# Tuning a nanobody against a bacterial arginine transport ATP-binding protein

The starting design is a nanobody that sits on a mostly helical patch of its target, a bacterial arginine transport ATP-binding protein.

Target sequence: MNKIQVESLKKSYHGTVVLKEVSFAAKAGEVVTLLGDSGAGKSTLLRCLNLLEMPDEGRMVINDLEFHFSLTAKKPTRQSLIALRSKVGMVFQQFHLWAHRTILQNLIEAPCQVLKISKAEAVKKAECLLDQVGILAKKDDYPARLSGGQQQRAAIARALMMEPEVMLFDEPTSALDPKMITAMRDLIHELAQKGMTIVIATHEMKFAREVAHKTVFLHEGRIVEEGQPEVMFRSPKTQVFGDFIASVGD

Starting nanobody: QVQLQESGGGLVQPGGSLRLSCAASGFDLGRYFMSWVRQAPGEGREWVSSISSQAELTYYADSVKGRFTIARDNVKNTLYLLMDSLKSDDTAVYYCARHLLFLPSALSWGQGTQVTVSS

The predicted pose of the binder on its target:
């Protein structure tokens, strides 16, 4: 059964088409990577999945919530947006941690306000998650004191505090050293084994091969090719994907 | 296969002491946030104590604070609960619990060990 279903999604900014007609699906517990060059539309597509960007046209079903987009369709209700965002977590390339709050404070705010759990319970959950992502010692630090990889782990833990069913990652390995990339891969495997549906925008083919059950190749706002990563990389079906593989090298 | 096996329970008089052990197999204890939970007859499970993966932080329920000490030996793959000044209210089955990774509300349990405090 599909946890995510996207049909004919289109998105433009000021007349420039970024997503031309995008369709794909992800099953519950599936890790899907969105692969492509800079400018292919990966980040825009991810942001559409959490409605941080509103598609111009198309249909989207996530976690039993259905959305239709057209010039004449009603905008999503506030209630439906809250429902979507409480079940879909997103980790941004630039993290978006609140600079004036400690890491612990960043993690507990939403659970206390949205899930209505006590501060004591939220702190215990946060410390457990920070331990699991390897930055418990940083709980009382402000984001400026953390490396990019540490801030990313904090953003992941913050998203996990809401206990989402879907996680979206925007370039999760771009600022990480090899040890941290290995830790990220292990985290993604554990989340998927526990039933999390995951969509990852990345340009790193090795990482995509290591984590994905399915890879979707975006080029100039379109999905050009998709399938199991090992099959796709061994036997590209399109010239443009073949050229992409060759250009990043062996 | 993941397995947690508690031991060290028994009958003890009020004011007495016990040391509970929890042997872990099938996984590396040192990667996990761990807890002790207890269940008295006819009641729900009550959280007792927790410890971070490298013992940097320990946590105690108010009802046991100052009397119980949680510890771990990651080399021996074993979790401990040192219980002092035991009271009749401490009578329960004590469970070792592993916090599942990245699901902060989810626990995997052992079989439990009975602690009975009576005169």
């Amino acid at each position: 059964m599909n946890k995510i279903q996207v049909e004919s999604l289109k998105k433009s900014y000021h007349g420039t088409v970024v997503l031309k007609e995008v369709s794909f699906a992800a099953k519950a517990g599936e890790v899907v990577t969105l692969l492509g060059d800079s400018g292919a539309g990966k980040s825009t597509l991810l942001r559409c999945l959490n409605l941080l960007e509103m598609p111009d046209e198309g249909r989207m079903v996530i976690n039993d919530l259905e959305f239709h987009f057209s010039l004449t369709a009603k905008k999503p209700t506030r209630q439906s947006l809250i429902a979507l965002r409480s079940k879909v977590g997103m980790v941004f390339q630039q993290f978006h941690l609140w600079a004036h709050r400690t890491i612990l404070q960043n993690l507990i705010e939403a659970p206390c306000q949205v899930l209505k759990i006590s501060k004591a319970e939220a702190v215990k959950k946060a410390e457990c998650l920070l331990d699991q992502v390897g930055i418990l010692a940083k709980k009382d630090d402000y984001p400026a004191r953390l490396s990019g990889g540490q801030q990313q782990r904090a953003a992941i833990a913050r998203a996990l505090m809401m206990e989402p069913e879907v996680m979206l990652f925007d370039e999760p390995t771009s600022a990480l050293d090899p040890k941290m990339i290995t830790a990220m891969r292990d985290l993604i495997h554990e989340l998927a084994q526990k039933g999390m549906t995951i969509v990852i925008a990345t340009h790193e083919m090795k990482f995509a091969r290591e984590v994905a059950h399915k890879t979707v190749f975006l080029h100039e706002g379109r999905i050009v090719e998709e399938g199991q990563p090992e099959v796709m990389f061994r036997s590209p079906k399109t010239q443009v994907f073949g050229d992409f593989i060759a250009s990043v090298g062996d | 296969q993941v397995q947690l096996q508690e031991s060290g329970g028994g009958l003890v008089q009020p004011g007495g002491s016990l040391r509970l052990s929890c042997a872990a197999s099938g996984f590396d204890l040192g990667r996990y946030f761990m807890s002790w939970v207890r269940q008295a007859p006819g009641e729900g499970r009550e959280w007792v104590s927790s410890i971070s993966s490298q013992a940097e932080l320990t946590y105690y329920a108010d009802s046991v604070k100052g009397r119980f000490t949680i510890a771990r030996d990651n080399v021996k793959n074993t979790l401990y609960l040192l219980m002092d000044s035991l009271k009749s209210d401490d009578t329960a089955v004590y469970y070792c619990a592993r916090h599942l990774l990245f699901l902060p509300s989810a626990l995997s349990w052992g079989q439990g060990t009975q602690v009975t405090v009576s005169s």

Numbering runs sequentially along each chain, without an antibody scheme. The binder's CDR1 and CDR2 loops meet target E127, C128, D131 and L136, while CDR3 spreads across Q132, L160, E163, E190 and K194. All structures and binding changes come from a model's prediction and assessment of each interface, not from measurements.

Each mutant carries swaps in the binder and is compared with the parent, the best design so far.

## 1. What do F33->W and L103->F do together?

They are predicted to strengthen binding. In CDR1, W33 keeps phenylalanine's contacts with target C128 and D131 and also reaches E127. In CDR3, position 103 leaves target K194 to lie against K124 and C128, with a backbone hydrogen bond to K125.

The pose shifts, costing binder L100 and F102 their backbone hydrogen bonds to target Q132. Larger rings may cover this helix better, though neither swap is tested alone. This mutant becomes the parent.

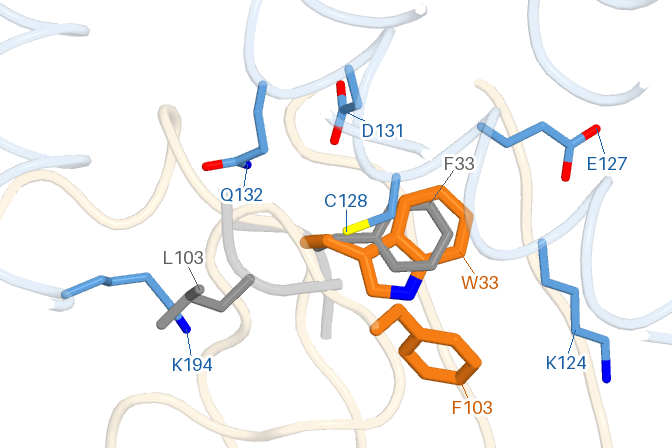
F33->W and L103->F near target K124, E127, C128 and D131, with old side chains in gray, new ones in orange and target residues in blue. The close-ups each come from a single predicted structure, whose polar contacts are dashed; the discussion ignores those that don't recur across predictions.

## 2. How does F102->V fare?

The modelled interface deteriorates. Binder F102 rests against target L160, E163 and K194, whereas valine only grazes K125 and E163. It is probably too short to fill the same space, and new polar contacts from CDR1 do not compensate. The parent keeps F102.

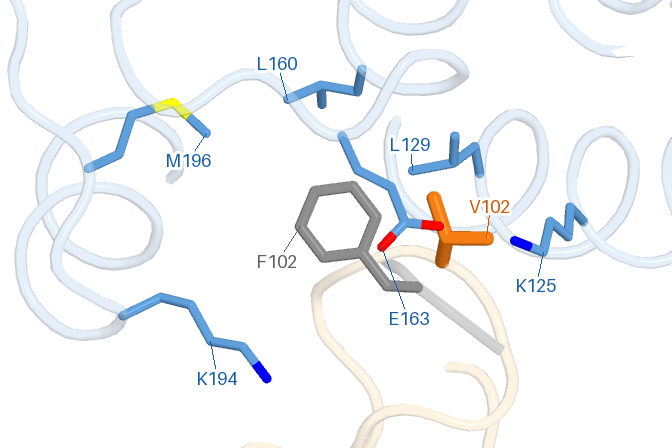
F102->V with target K125, L160, E163 and K194.

## 3. What follows from S105->R?

Binding is predicted to strengthen. In the parent, S105 of CDR3 has no stable partner, while arginine forms a salt bridge with target E163. Its length and positive charge appear well suited to this acidic loop residue. R105 is carried forward.

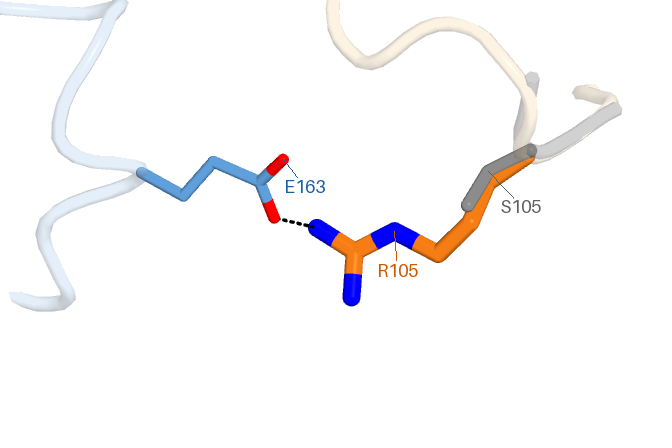
S105->R beside target E163.

## 4. What happens with L57->W?

The modelled interface deteriorates sharply. L57 in CDR2 lies against target E127 and L136, but with tryptophan there the binder can no longer be placed reliably. The bulky ring may not fit where leucine does, so L57 stays.

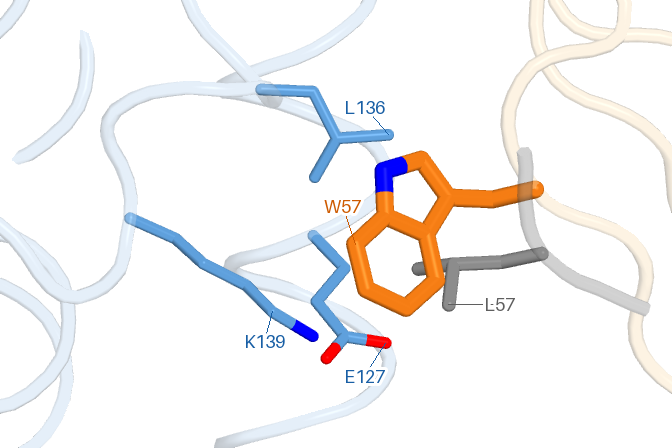
L57->W with target E127, L136 and K139.

## 5. How do S53->Y and L100->F affect the interface?

The pair is predicted to weaken binding greatly. In CDR2, Y53 keeps the backbone hydrogen bond to target D131 but loses serine's side-chain bond to it, bonding to Q132 instead. In CDR3, position 100 stays on target Q132 and trades E190 for K194.

Losing the small hydroxyl side chain beside D131 may be costly, but this mutant cannot separate the swaps. The parent is unchanged.

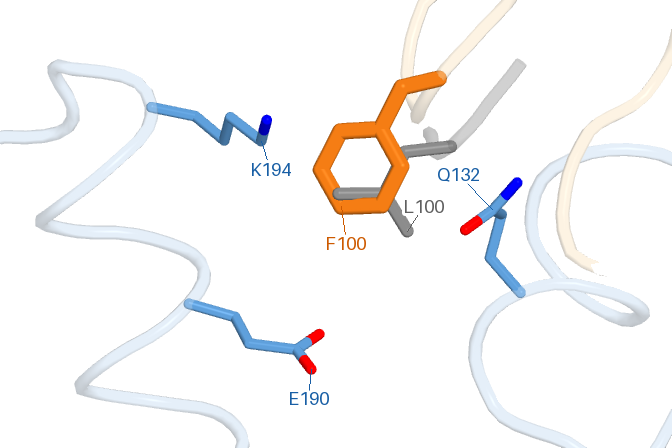
L100->F with target Q132, E190 and K194.

## 6. What comes of Y32->L with L100->H?

A large deterioration of the modelled interface follows. In CDR1, position 32 loses its faint contact with target D131 and Q132. Binder H100 makes a backbone hydrogen bond to Q132 but gives up leucine's packing against Q132 and E190.

The pose shifts, and binder L101 leaves target L129 and L191. That loss of nonpolar contact may matter, whichever swap causes it. Neither is kept.

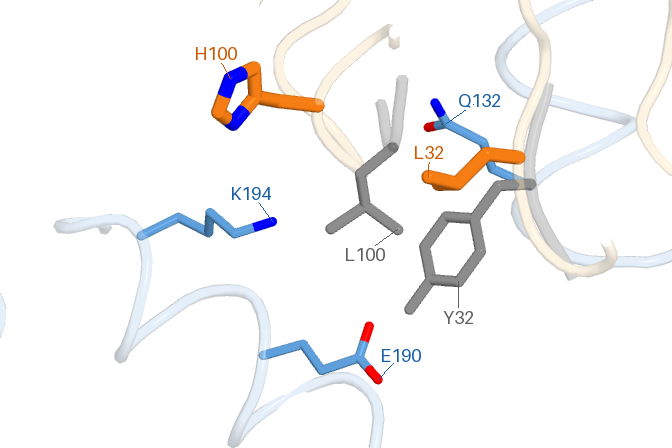
Y32->L and L100->H with target Q132, E190 and K194.

## 7. What is the effect of S53->N plus R105->N?

Predicted binding weakens sharply. In the parent, S53 hydrogen-bonds to target D131 and R105 pairs with E163. The mutant has no dependable pose, so its contacts are unknown. Neutral asparagine cannot replace a salt bridge and may also fit poorly at 53, so either swap could be responsible. Both are dropped.

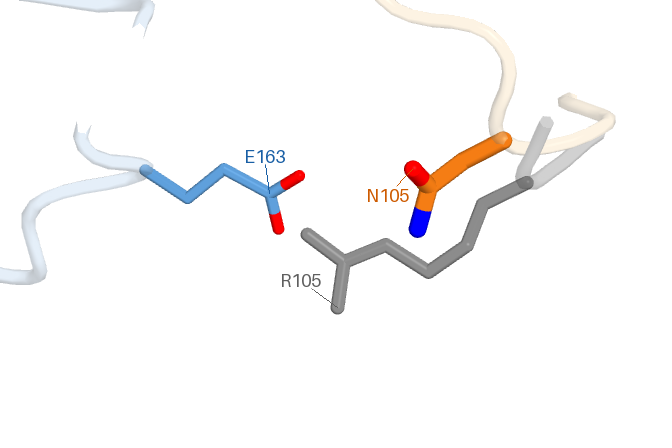
R105->N near target E163, with the mutant laid onto the parent's pose.

## 8. Where do S52->R and Y59->W lead?

They are predicted to weaken binding substantially. In the parent's CDR2, S52 brushes target D131 and L136, while Y59 leans on K124 and hydrogen-bonds to E127. The model finds no convincing placement for the mutant. Crowding by arginine and loss of the tyrosine hydroxyl are both plausible causes. The parent stands.

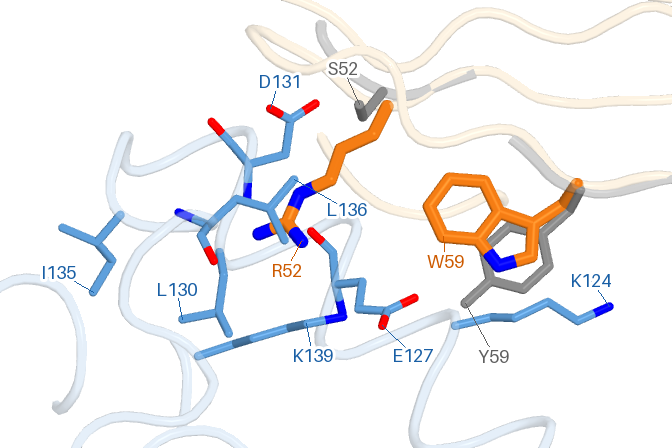
S52->R and Y59->W laid onto the parent's pose, near target K124, E127, D131 and L136.

## 9. What does L100->F do alone?

The modelled interface improves. Binder F100 touches target Q132 and E190 just as leucine does, and neighbouring L101 gains contact with Q132. The broad ring may cover the same surface more snugly. F100 joins the parent, and the loss in mutant 5 now points to S53->Y, alone or in that combination.

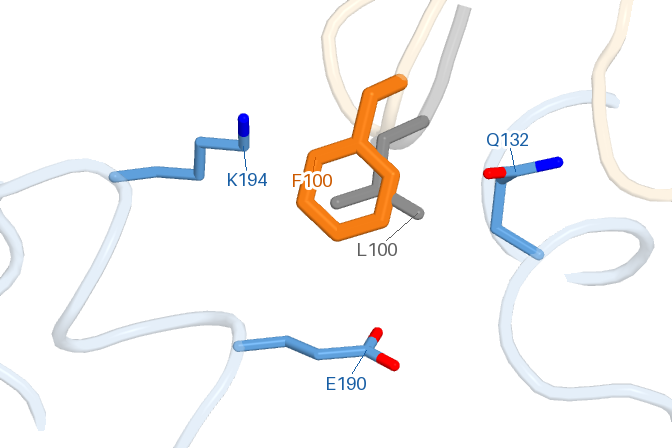
L100->F beside target Q132, E190 and K194.

## 10. How does the reversal W33->F compare?

Predicted binding is essentially unchanged. Binder F33 retains target C128 and D131 and loses E127, so tryptophan's extra reach seems to add little. This hints that L103->F matters more in mutant 1, although the surrounding sequence has since changed. The parent keeps W33.

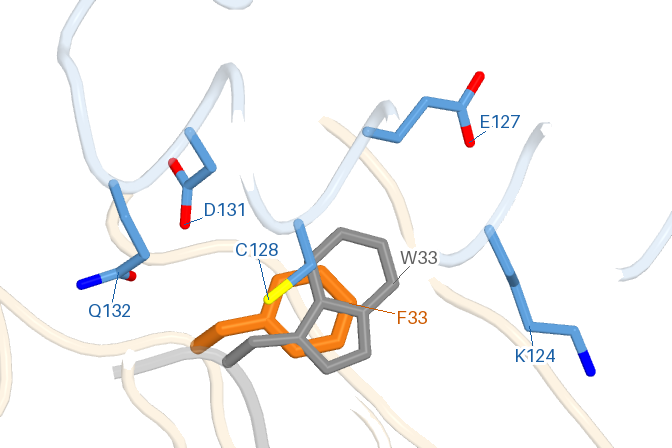
W33->F with target E127, C128 and D131.

## 11. What does R31->Y bring?

The modelled interface deteriorates severely. In this parent, R31 of CDR1 forms a salt bridge with target E190 and a backbone hydrogen bond to Q132. With tyrosine, the binder's placement becomes uncertain. Removing the positive charge facing E190 is a possible cause, and R31 is retained.

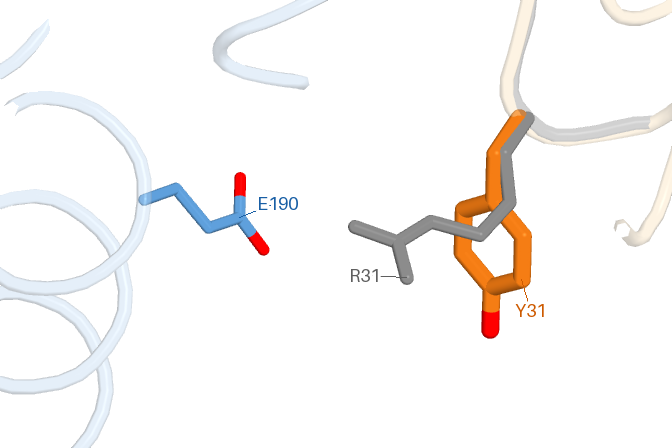
R31->Y near target E190, with the mutant overlaid on the parent's pose.

## 12. How does the interface respond to S52->Y?

Binding is predicted to become much weaker. Binder S52 only skims target D131 and L136, yet tyrosine leaves the model without a trustworthy pose. Together with the arginine in mutant 8, this suggests there is little room for a large side chain. S52 stays.

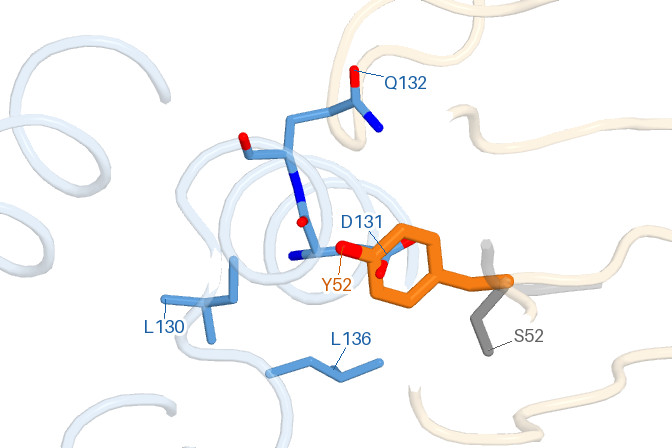
S52->Y laid onto the parent's pose, near target L130, D131, Q132 and L136.

## 13. What results from E56->Q?

The modelled interface holds about level. E56 in CDR2 touches target L136 and sits near D131, which is also negative. Glutamine removes that like-charge pairing and keeps the L136 contact, so any repulsion is probably minor. The parent keeps E56.

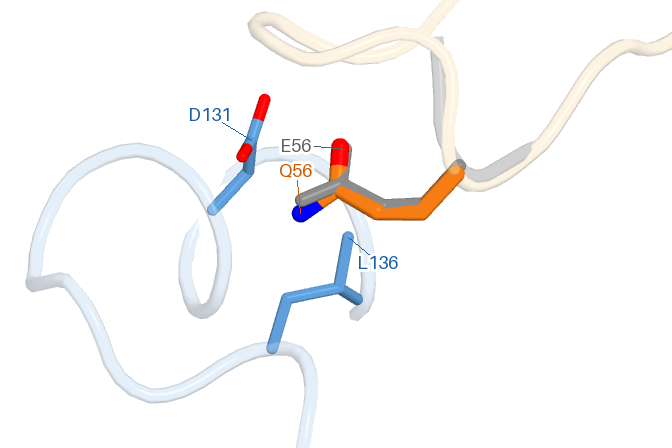
E56->Q with target D131 and L136.

## 14. What happens when W33->F accompanies F102->Y?

The combination is predicted to weaken binding. Binder F33 again loses target E127, while Y102 meets L160 and E163 as phenylalanine does. Binder F103 also loses its backbone hydrogen bond to target K125.

Since W33->F alone changes little, the cost may lie in F102->Y or in the pairing, but the contacts do not settle it. The parent is retained.

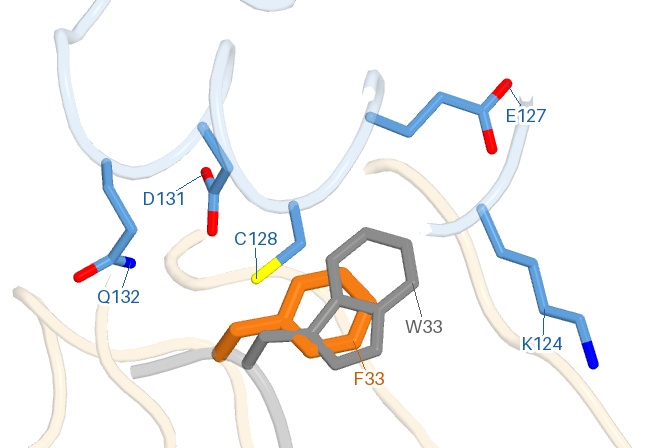
W33->F with target K124, E127, C128 and D131.

## 15. What happens when F102->Y accompanies L107->D?

The modelled interface improves. Binder Y102 keeps target L160 and E163, adds L129 and hydrogen-bonds to the backbone of L160. Further along CDR3, L107 hardly reaches target K194, whereas D107 forms a salt bridge with it.

These polar links may outweigh the backbone hydrogen bonds lost by binder R31 and F103. Neither swap is isolated, and mutant 14 shows that Y102 does not guarantee a gain. Both are carried forward.

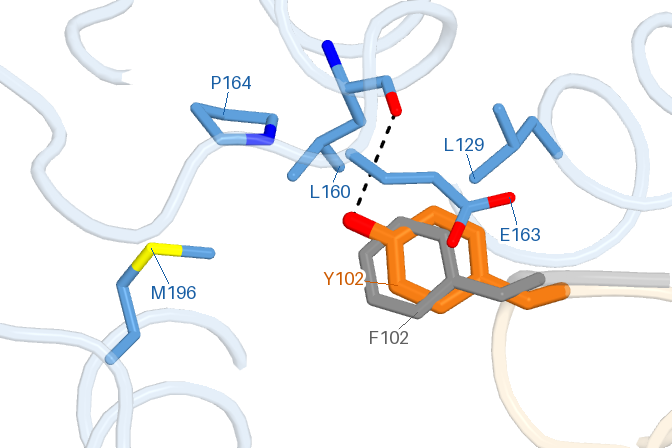
F102->Y with target L129, L160 and E163.

## The resulting design and what the target favors

Mutant 15 is the best design overall and is predicted to bind far more strongly than the start. It carries F33->W, L100->F, F102->Y, L103->F, S105->R and L107->D.

Final nanobody: QVQLQESGGGLVQPGGSLRLSCAASGFDLGRYWMSWVRQAPGEGREWVSSISSQAELTYYADSVKGRFTIARDNVKNTLYLLMDSLKSDDTAVYYCARHFLYFPRADSWGQGTQVTVSS

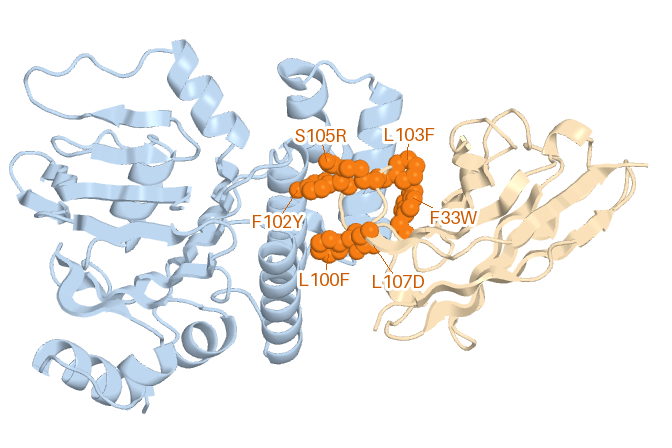
The final complex, with the target in pale blue, the binder in pale orange and side chains that differ from the start as orange spheres.

The predictions favor a CDR3 with a largely aromatic centre. Binder F100 covers target Q132, E190, L191 and K194, L101 meets L129 and Q132, a ring at 102 reaches L160 and E163, and F103 lies against K124 and C128. Beside these, they favor complementary charges, with binder R105 facing target E163 and D107, alongside Y102, facing K194.

Around target E127, D131 and L136, the modelled preference is for the original CDR2: small serines at 52 and 53, leucine at 57 and a hydrogen-bonding tyrosine at 59. Position 56 accepts glutamate or glutamine. In CDR1, arginine is preferred to tyrosine at 31, Y32 hydrogen-bonds to target E190, and either tryptophan or phenylalanine serves at 33 when 102 is phenylalanine.

The predictions argue against bulky replacements in CDR2, a short side chain at 102, and the pairs Y32->L with L100->H and S53->N with R105->N.